# Substitutions in a minibinder against a YlbF family regulator

The starting design is a 74-residue minibinder with two helices joined by a loop, and it has no reliably predicted position on its target, a YlbF family regulator from a Syntrophomonadaceae bacterium. All structures and outcomes described here are computed, not measured.

Target sequence: MLAYDTAHRLARELTETEEYQALVTARNKVYESEANKTMLEDFQKKQTELNKAHLAGEQVPPEKVEQLQKLMEVMMMNPVIRDYRIAELKIVRLMGDIEKILWDAVRPGLIFTEGMD

Starting binder sequence: DPPEDLEEIAEILEDVADKFAEILEIVLQLYEAAKESGSPPAPFLEDLLKRMVKKYAFYANFLFIDEIILKKSQ

Folding the sequences together gives this model.
Amino acid sequence: MLAYDTAHRLARELTETEEYQALVTARNKVYESEANKTMLEDFQKKQTELNKAHLAGEQVPPEKVEQLQKLMEVMMMNPVIRDYRIAELKIVRLMGDIEKILWDAVRPGLIFTEGMD
Amino acid sequence: DPPEDLEEIAEILEDVADKFAEILEIVLQLYEAAKESGSPPAPFLEDLLKRMVKKYAFYANFLFIDEIILKKSQ
Repeated sequence: MLAYDTAHRLARELTETEEYQALVTARNKVYESEANKTMLEDFQKKQTELNKAHLAGEQVPPEKVEQLQKLMEVMMMNPVIRDYRIAELKIVRLMGDIEKILWDAVRPGLIFTEGMD
Repeated sequence: DPPEDLEEIAEILEDVADKFAEILEIVLQLYEAAKESGSPPAPFLEDLLKRMVKKYAFYANFLFIDEIILKKSQ
């Protein structure tokens, strides 16, 4: 299928971007320290738990948001963790751009959108 | 030094949040259209769109919470 071949080519090109290469470099530096790795993973786990609660319609306790804010401040003082977080956000932005391109291309052809002007 | 890095993070975060909010709007419109069409689309299509709405809502809210955290840390 031509579309699958193109998707695999895109995936290869994504790994060649400056954004992806910076992500891998920053990740490797985080992995060099078990303390840094644990701190980042703990933050990501707690953030995911709060986001899941929010999406389920639950109240997110302000004290838990404050705990994440304090942890974020500590993490951003660490240049290794900070560099990884920046690289992560940049690759997420790139992925978002690509996903929107795909949806913009497909949406006009879907039957459900013809009456939704 | 730290203010410069925080400004860069906040800018990227805002761009990412805006992008996923745009995608969420598109996917939500498709989901609502699939529900309202009354045609019998395969159940997996409606379910797939519902899961995609949840995915992009998660990302949009995830990035929004990050923005709130960064803003409060000043």

Each variant is made from, and compared with, the parent sequence, meaning the best design so far. Substitutions are always in the binder.

## Leu63Val

Problem: What follows when Leu63, in the second helix, is shortened to valine?

Solution: The ranking hardly moves, and the parent sequence stays. Both side chains are hydrophobic, and neither gives a dependable pose from which to read contacts.

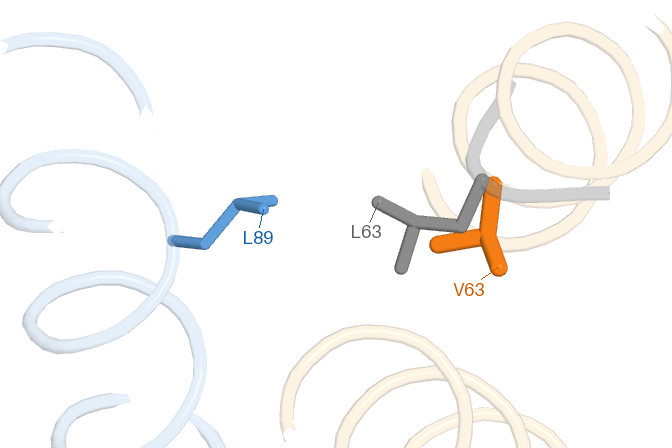
Leu63Val beside target Leu89, with the old side chain gray, the new one orange and target residues blue. Here and below, any dashes link polar atoms that lie close in one sampled model; only those that persist from model to model count as bonds in the text.

## Pro41Tyr

Problem: How does the design fare with tyrosine replacing Pro41 in the loop?

Solution: It ranks worse, so proline stays. Proline restricts the backbone and may help the chain turn, but with neither version placed reliably, no contact explains the result.

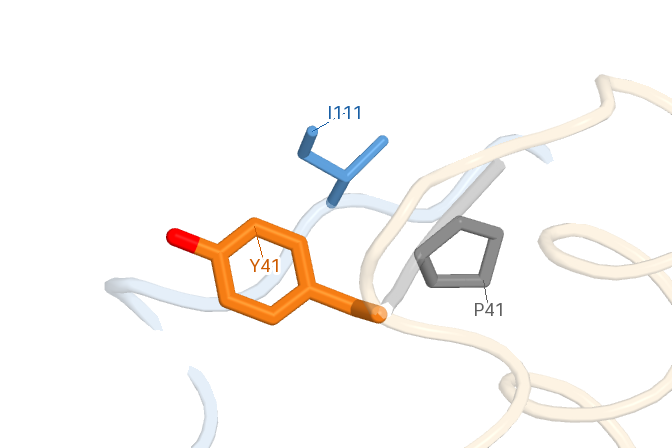
Pro41Tyr near target Ile111, with the old binder overlaid on the new pose.

## Ala34Ser/Lys55Arg

Problem: What comes of pairing Ala34Ser in the first helix with Lys55Arg in the second?

Solution: The pair is predicted to be harmful and is dropped. One substitution adds a hydroxyl and the other enlarges a positive side chain. The pose remains uncertain, and neither can be blamed alone.

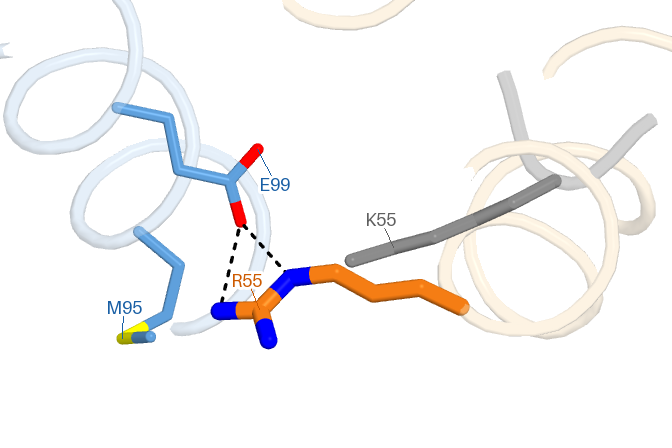
Lys55Arg near target Met95 and Glu99, with the old binder overlaid on the new pose.

## Asp66Thr

Problem: What happens when Asp66, in the second helix, becomes threonine?

Solution: The modelled interaction gets far stronger, and Asp66Thr enters the parent sequence. The binder now takes a well-defined position, with Thr66 resting against target Met72. A carboxylate is costly to bury beside methionine, so removing the charge and supplying a methyl group probably lets these surfaces meet.

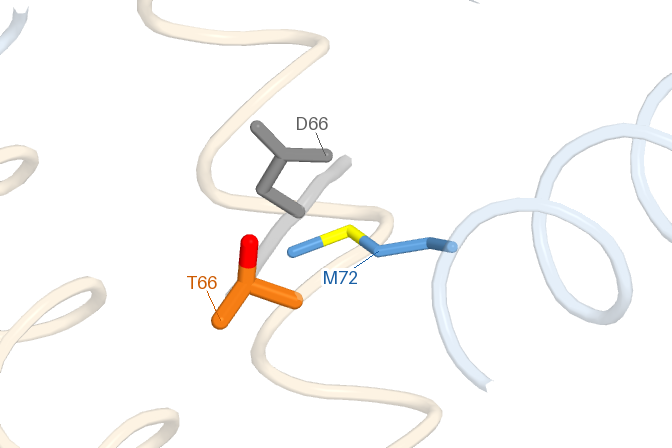
Asp66Thr beside target Met72, with the old binder overlaid on the new pose.

## Leu13Gln

Problem: How does glutamine compare with leucine at position 13 of the first helix?

Solution: Predicted affinity falls sharply, and leucine is retained. Leu13 lies against target Leu89, whereas the glutamine variant cannot be placed reliably. A polar amide probably suits this hydrophobic patch poorly.

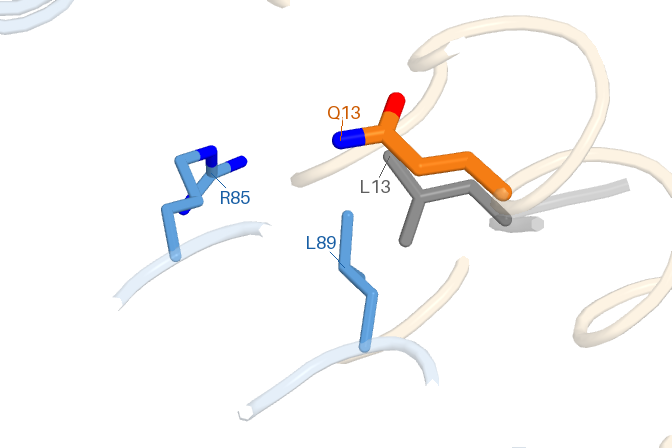
Leu13Gln with target Arg85 and Leu89.

## Val27Trp

Problem: What is the effect of enlarging Val27, in the first helix, to tryptophan?

Solution: The variant ranks worse and is set aside. Either residue touches target Trp103, but binder Phe20 loses target Gly96, binder Leu30 loses target Trp103, and binder Gln29 loses its hydrogen bond to target Arg107. The bulky ring may wedge the surfaces apart.

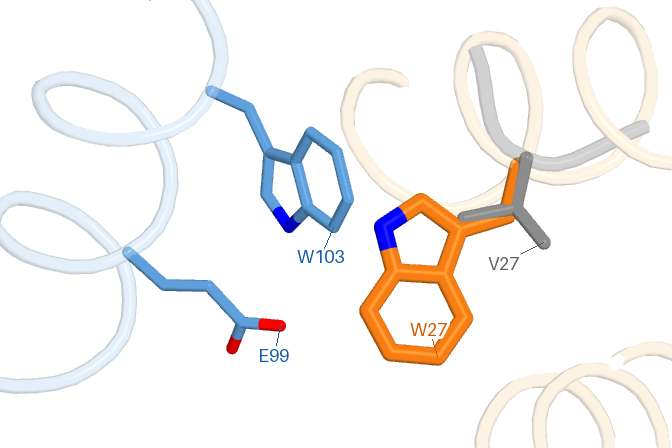
Val27Trp with target Glu99 and Trp103.

## Ile69Thr

Problem: What does threonine do in place of Ile69, late in the second helix?

Solution: Predicted affinity rises, and Ile69Thr is carried forward. Isoleucine contacts target Gln69, Met72 and Glu73; threonine keeps the latter two. Binder Ile65 also leaves target Gln69, while binder Leu6 and Glu8 reach target Met72 and Ile86, respectively. The smaller, more polar side chain may let the first helix settle closer.

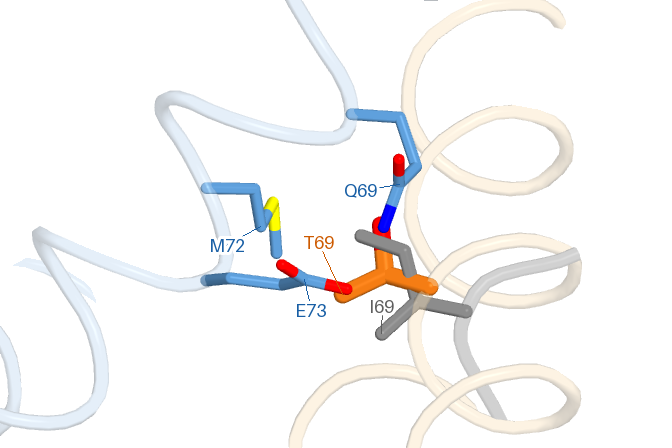
Ile69Thr with target Gln69, Met72 and Glu73.

## Glu22Lys/Ala33Asp

Problem: How do two charge changes in the first helix, Glu22Lys and Ala33Asp, affect the design?

Solution: The modelled interaction gets weaker, and neither is kept. Binder Glu22 forms a salt bridge with target Lys100; lysine keeps the contact but loses the bridge. Position 33 touches target Phe112 either way. Bringing two positive charges together is a plausible cause, though this pair does not isolate it.

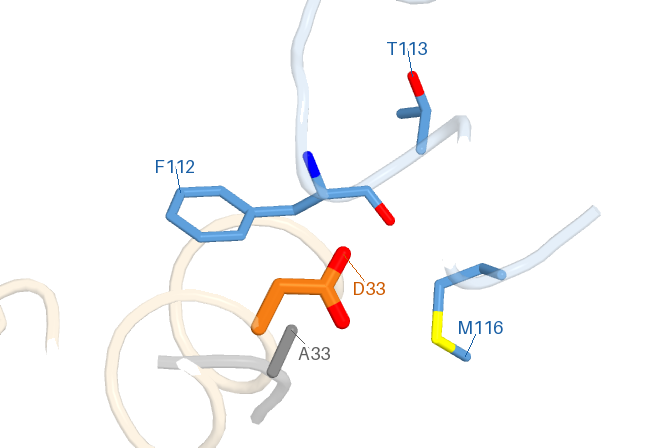
Ala33Asp with target Phe112, Thr113 and Met116.

## Lys19Thr/Ala57Ser

Problem: What results from Lys19Thr in the first helix together with Ala57Ser in the second?

Solution: The pair is predicted to be helpful, and both join the parent sequence. Thr19 stays against target Gly96 and Lys100 but gives up lysine's salt bridge to target Asp97. Ser57 keeps alanine's contact with target Leu55 and adds hydrogen bonds to target Asn51 and His54. Binder Glu36 also reaches target Thr113. The new hydrogen bonds may outweigh the lost bridge, but the credit cannot be divided between the substitutions.

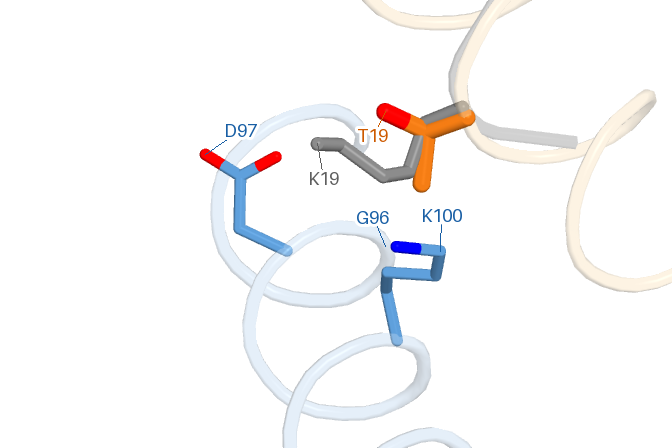
Lys19Thr with target Gly96, Asp97 and Lys100.

## Phe20Met

Problem: What changes when the ring of Phe20, in the first helix, gives way to flexible methionine?

Solution: Predicted affinity is about level, so phenylalanine stays. It contacts target Val92 and Gly96, while methionine only grazes that valine. Binder Lys55 also loses its salt bridge to target Glu99. The contacts do not explain why these losses cost so little.

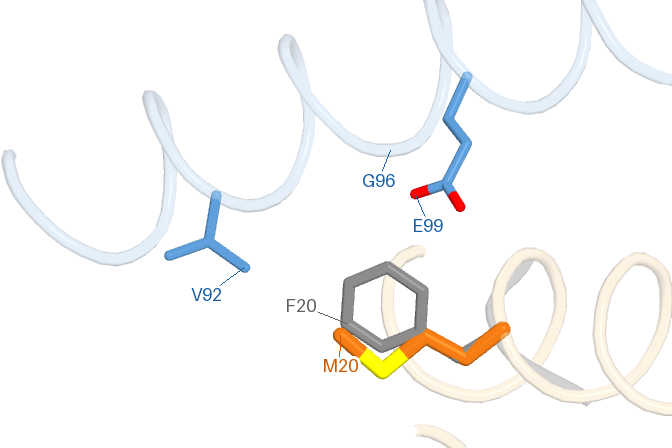
Phe20Met with target Val92, Gly96 and Glu99.

## Ile65Leu

Problem: How does the design respond when Ile65, in the second helix, becomes its isomer leucine?

Solution: The substitution is predicted to be harmless, but it is not adopted. Isoleucine touches target Leu68, and leucine also reaches target Phe43, Gln69 and Met72. Meanwhile binder Ile9 loses target Met72 and binder Asn61 loses target Leu50, so gains and losses may cancel.

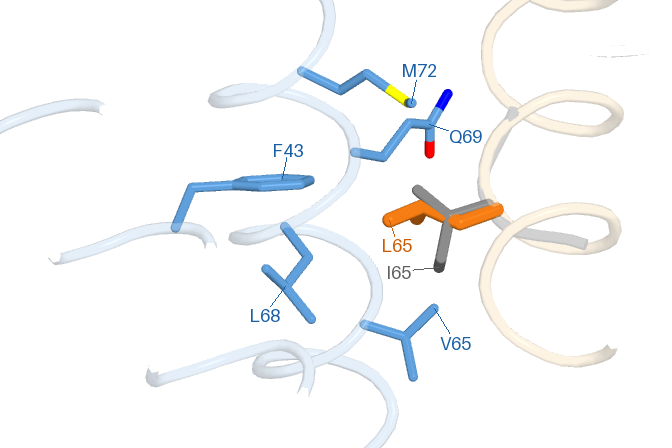
Ile65Leu with target Phe43, Val65, Leu68, Gln69 and Met72.

## Lys54Ser/Ile65Leu

Problem: What if Ile65Leu is combined with Lys54Ser in the same helix?

Solution: The variant ranks about the same, leaving the parent sequence unchanged. Ser54 keeps the backbone hydrogen bond to target Asn51 and bonds to it through the side chain too, but loses lysine's contact with target Leu55. Leu65 here touches only target Leu68, so its wider reach is not consistent. Binder Ile9 and Asn61 again lose target Met72 and Leu50.

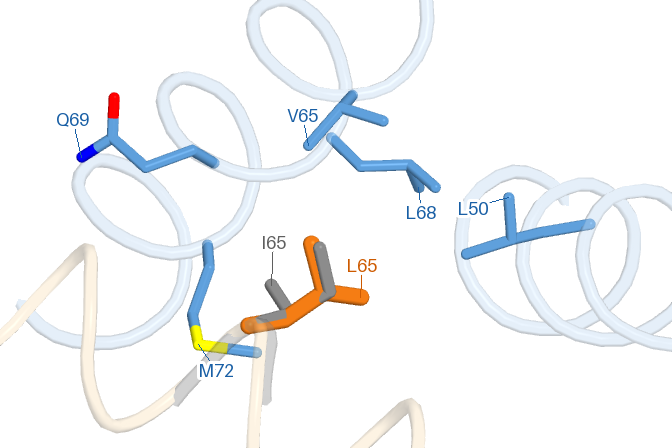
Ile65Leu in the paired variant, with target Leu50, Val65, Leu68, Gln69 and Met72.

## Leu6Gln

Problem: What does glutamine do in place of Leu6, near the start of the first helix?

Solution: The modelled interaction gets much weaker, so Leu6 remains. Leucine nestles against target Met72 and Met76, and with glutamine the pose becomes uncertain. These methionines appear to need a nonpolar partner.

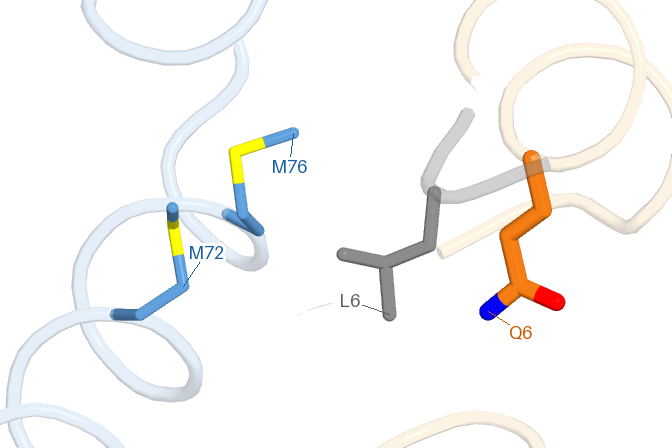
Leu6Gln with target Met72 and Met76.

## Ala33Asp

Problem: How does Ala33Asp, late in the first helix, fare alone?

Solution: It makes little difference to the ranking and is not kept. Alanine only brushes target Ile111 and Thr113, aspartate makes no lasting contact, and binder Glu36 loses target Thr113. This tolerance points to Glu22Lys as the harmful half of the earlier pair, although the parent sequence has since changed.

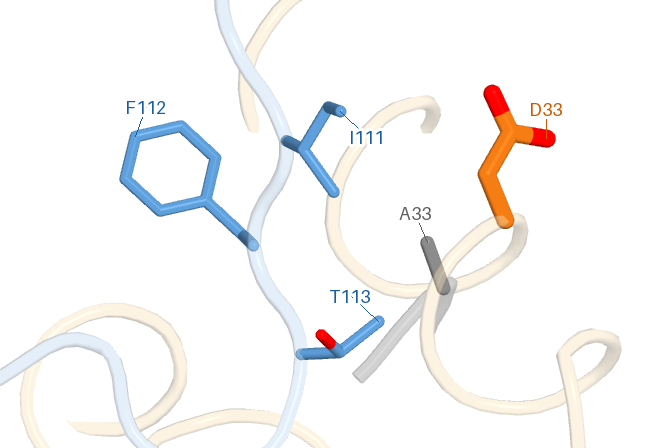
Ala33Asp with target Ile111, Phe112 and Thr113.

## Phe58Tyr

Problem: What comes of adding a hydroxyl to Phe58 in the second helix, making it tyrosine?

Solution: Predicted affinity holds steady, and Phe58 stays. Both rings lie against target Gln47 and Asn51, with a backbone hydrogen bond to the latter. Tyrosine adds a hydrogen bond to target Gln47, which may only repay the cost of taking polar groups out of water.

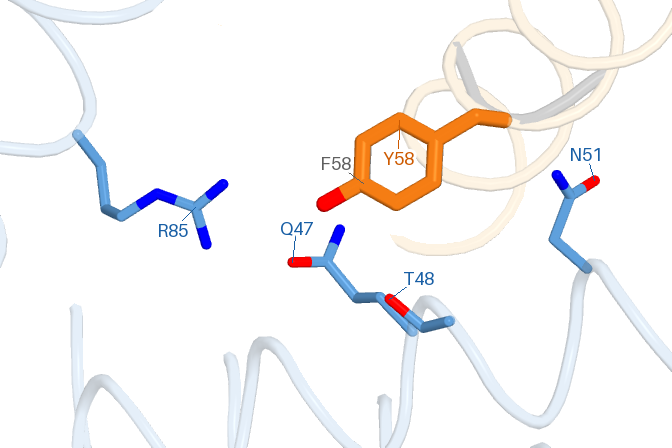
Phe58Tyr with target Gln47, Thr48, Asn51 and Arg85.

## Leu13Phe

Problem: How does phenylalanine, another hydrophobic residue, compare with Leu13 in the first helix?

Solution: It ranks far worse and is discarded. Leucine's fit against target Leu89 gives way to an uncertain pose. Since polar glutamine and bulky phenylalanine both fare badly, this site probably selects for size and shape as well as hydrophobicity.

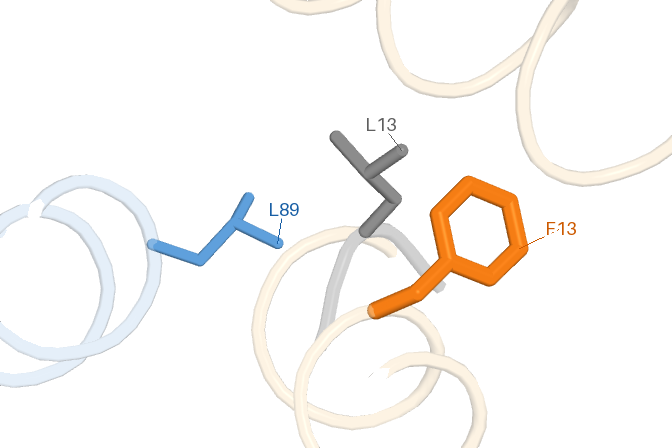
Leu13Phe beside target Leu89.

## Asn61Ile

Problem: What happens when polar Asn61, in the second helix, becomes isoleucine?

Solution: The modelled interaction is about as strong as before, and asparagine stays. Asn61 touches target Leu50 and hydrogen bonds to target Asn51. Isoleucine loses that bond but rests against both residues and target His54. Binder Ile65 gains target Val65, while binder Glu36 loses target Thr113. Added packing may make up for the hydrogen bond.

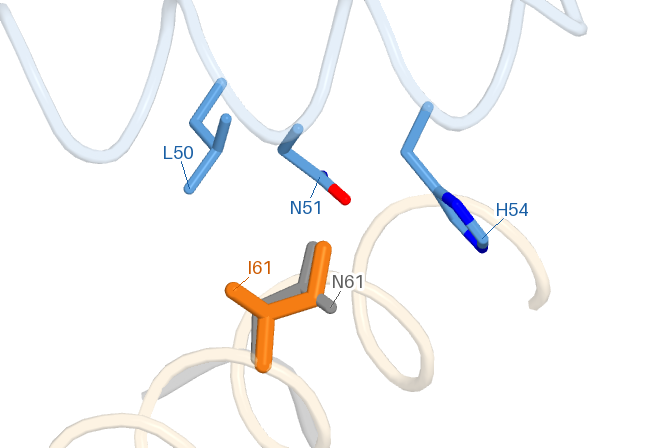
Asn61Ile with target Leu50, Asn51 and His54.

## Ala33Asp/Phe58Tyr

Problem: What do Ala33Asp and Phe58Tyr, one on each helix, do together?

Solution: The combination is predicted to be harmless, with no clear gain, and is not carried forward. Tyr58 again adds a hydrogen bond to target Gln47. Asp33 skims target Phe112 instead of Ile111 and Thr113, and binder Glu36 loses target Thr113. Nothing suggests that these distant substitutions reinforce each other.

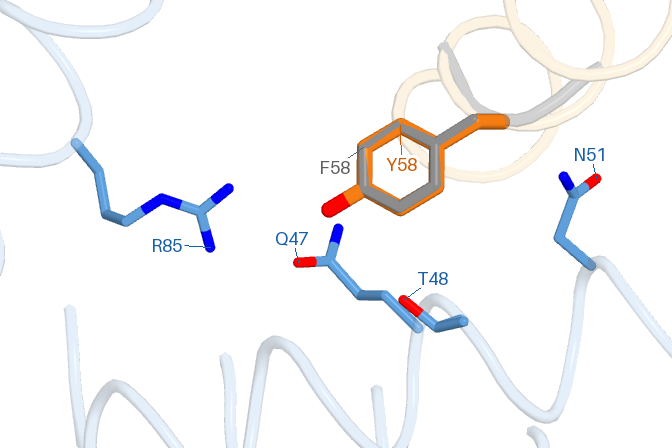
Phe58Tyr in the paired variant, with target Gln47, Thr48, Asn51 and Arg85.

## Lys54Ser

Problem: What is the effect of Lys54Ser by itself in the second helix?

Solution: The ranking is essentially unchanged, and Lys54 remains. Serine again keeps the backbone hydrogen bond to target Asn51 and trades contact with target Leu55 for a side-chain bond to that asparagine. The exchange appears roughly even.

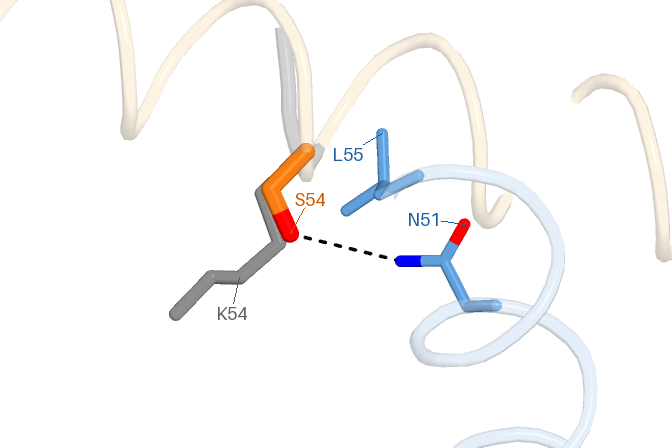
Lys54Ser with target Asn51 and Leu55.

## The final design: Lys19Thr/Ala57Ser/Asp66Thr/Ile69Thr

The best design carries these four substitutions. It ranks far better than the start and has a confidently predicted interface involving both helices.

Final binder sequence: DPPEDLEEIAEILEDVADTFAEILEIVLQLYEAAKESGSPPAPFLEDLLKRMVKKYSFYANFLFITEITLKKSQ

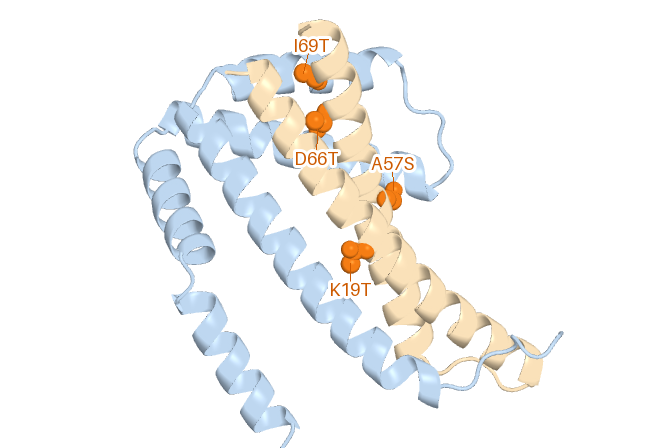
The final complex, with the target pale blue, the binder pale orange and the side chains that differ from the start as orange spheres.

## What this target wants from a binder

The predictions chiefly favor well-fitted, uncharged side chains against target Met72, Met76 and Leu89. Leucine is preferred at binder positions 6 and 13. Threonine at 66, replacing aspartate, gives the largest improvement, and threonine also outranks isoleucine at 69. Binder Ile9 and Phe62 cover the same patch, though neither is varied. Farther along, compact Val27 suits target Trp103.

Among polar contacts, the predictions favor keeping binder Glu22 opposite target Lys100. They also favor the pairing of Thr19, beside target Gly96, with Ser57, which hydrogen bonds to target Asn51 and His54. Binder Asp5, Glu8 and Asp15 form modelled salt bridges with target Arg82, Lys90 and Arg93, respectively, but their value is untested. Binder positions 20, 33, 54, 58, 61 and 65 tolerate the alternatives tried, and an extra contact there need not raise predicted affinity.

The predictions argue against aspartate at binder position 66, glutamine at 6 or 13, bulky rings at 13 or 27, and probably a positive charge at 22.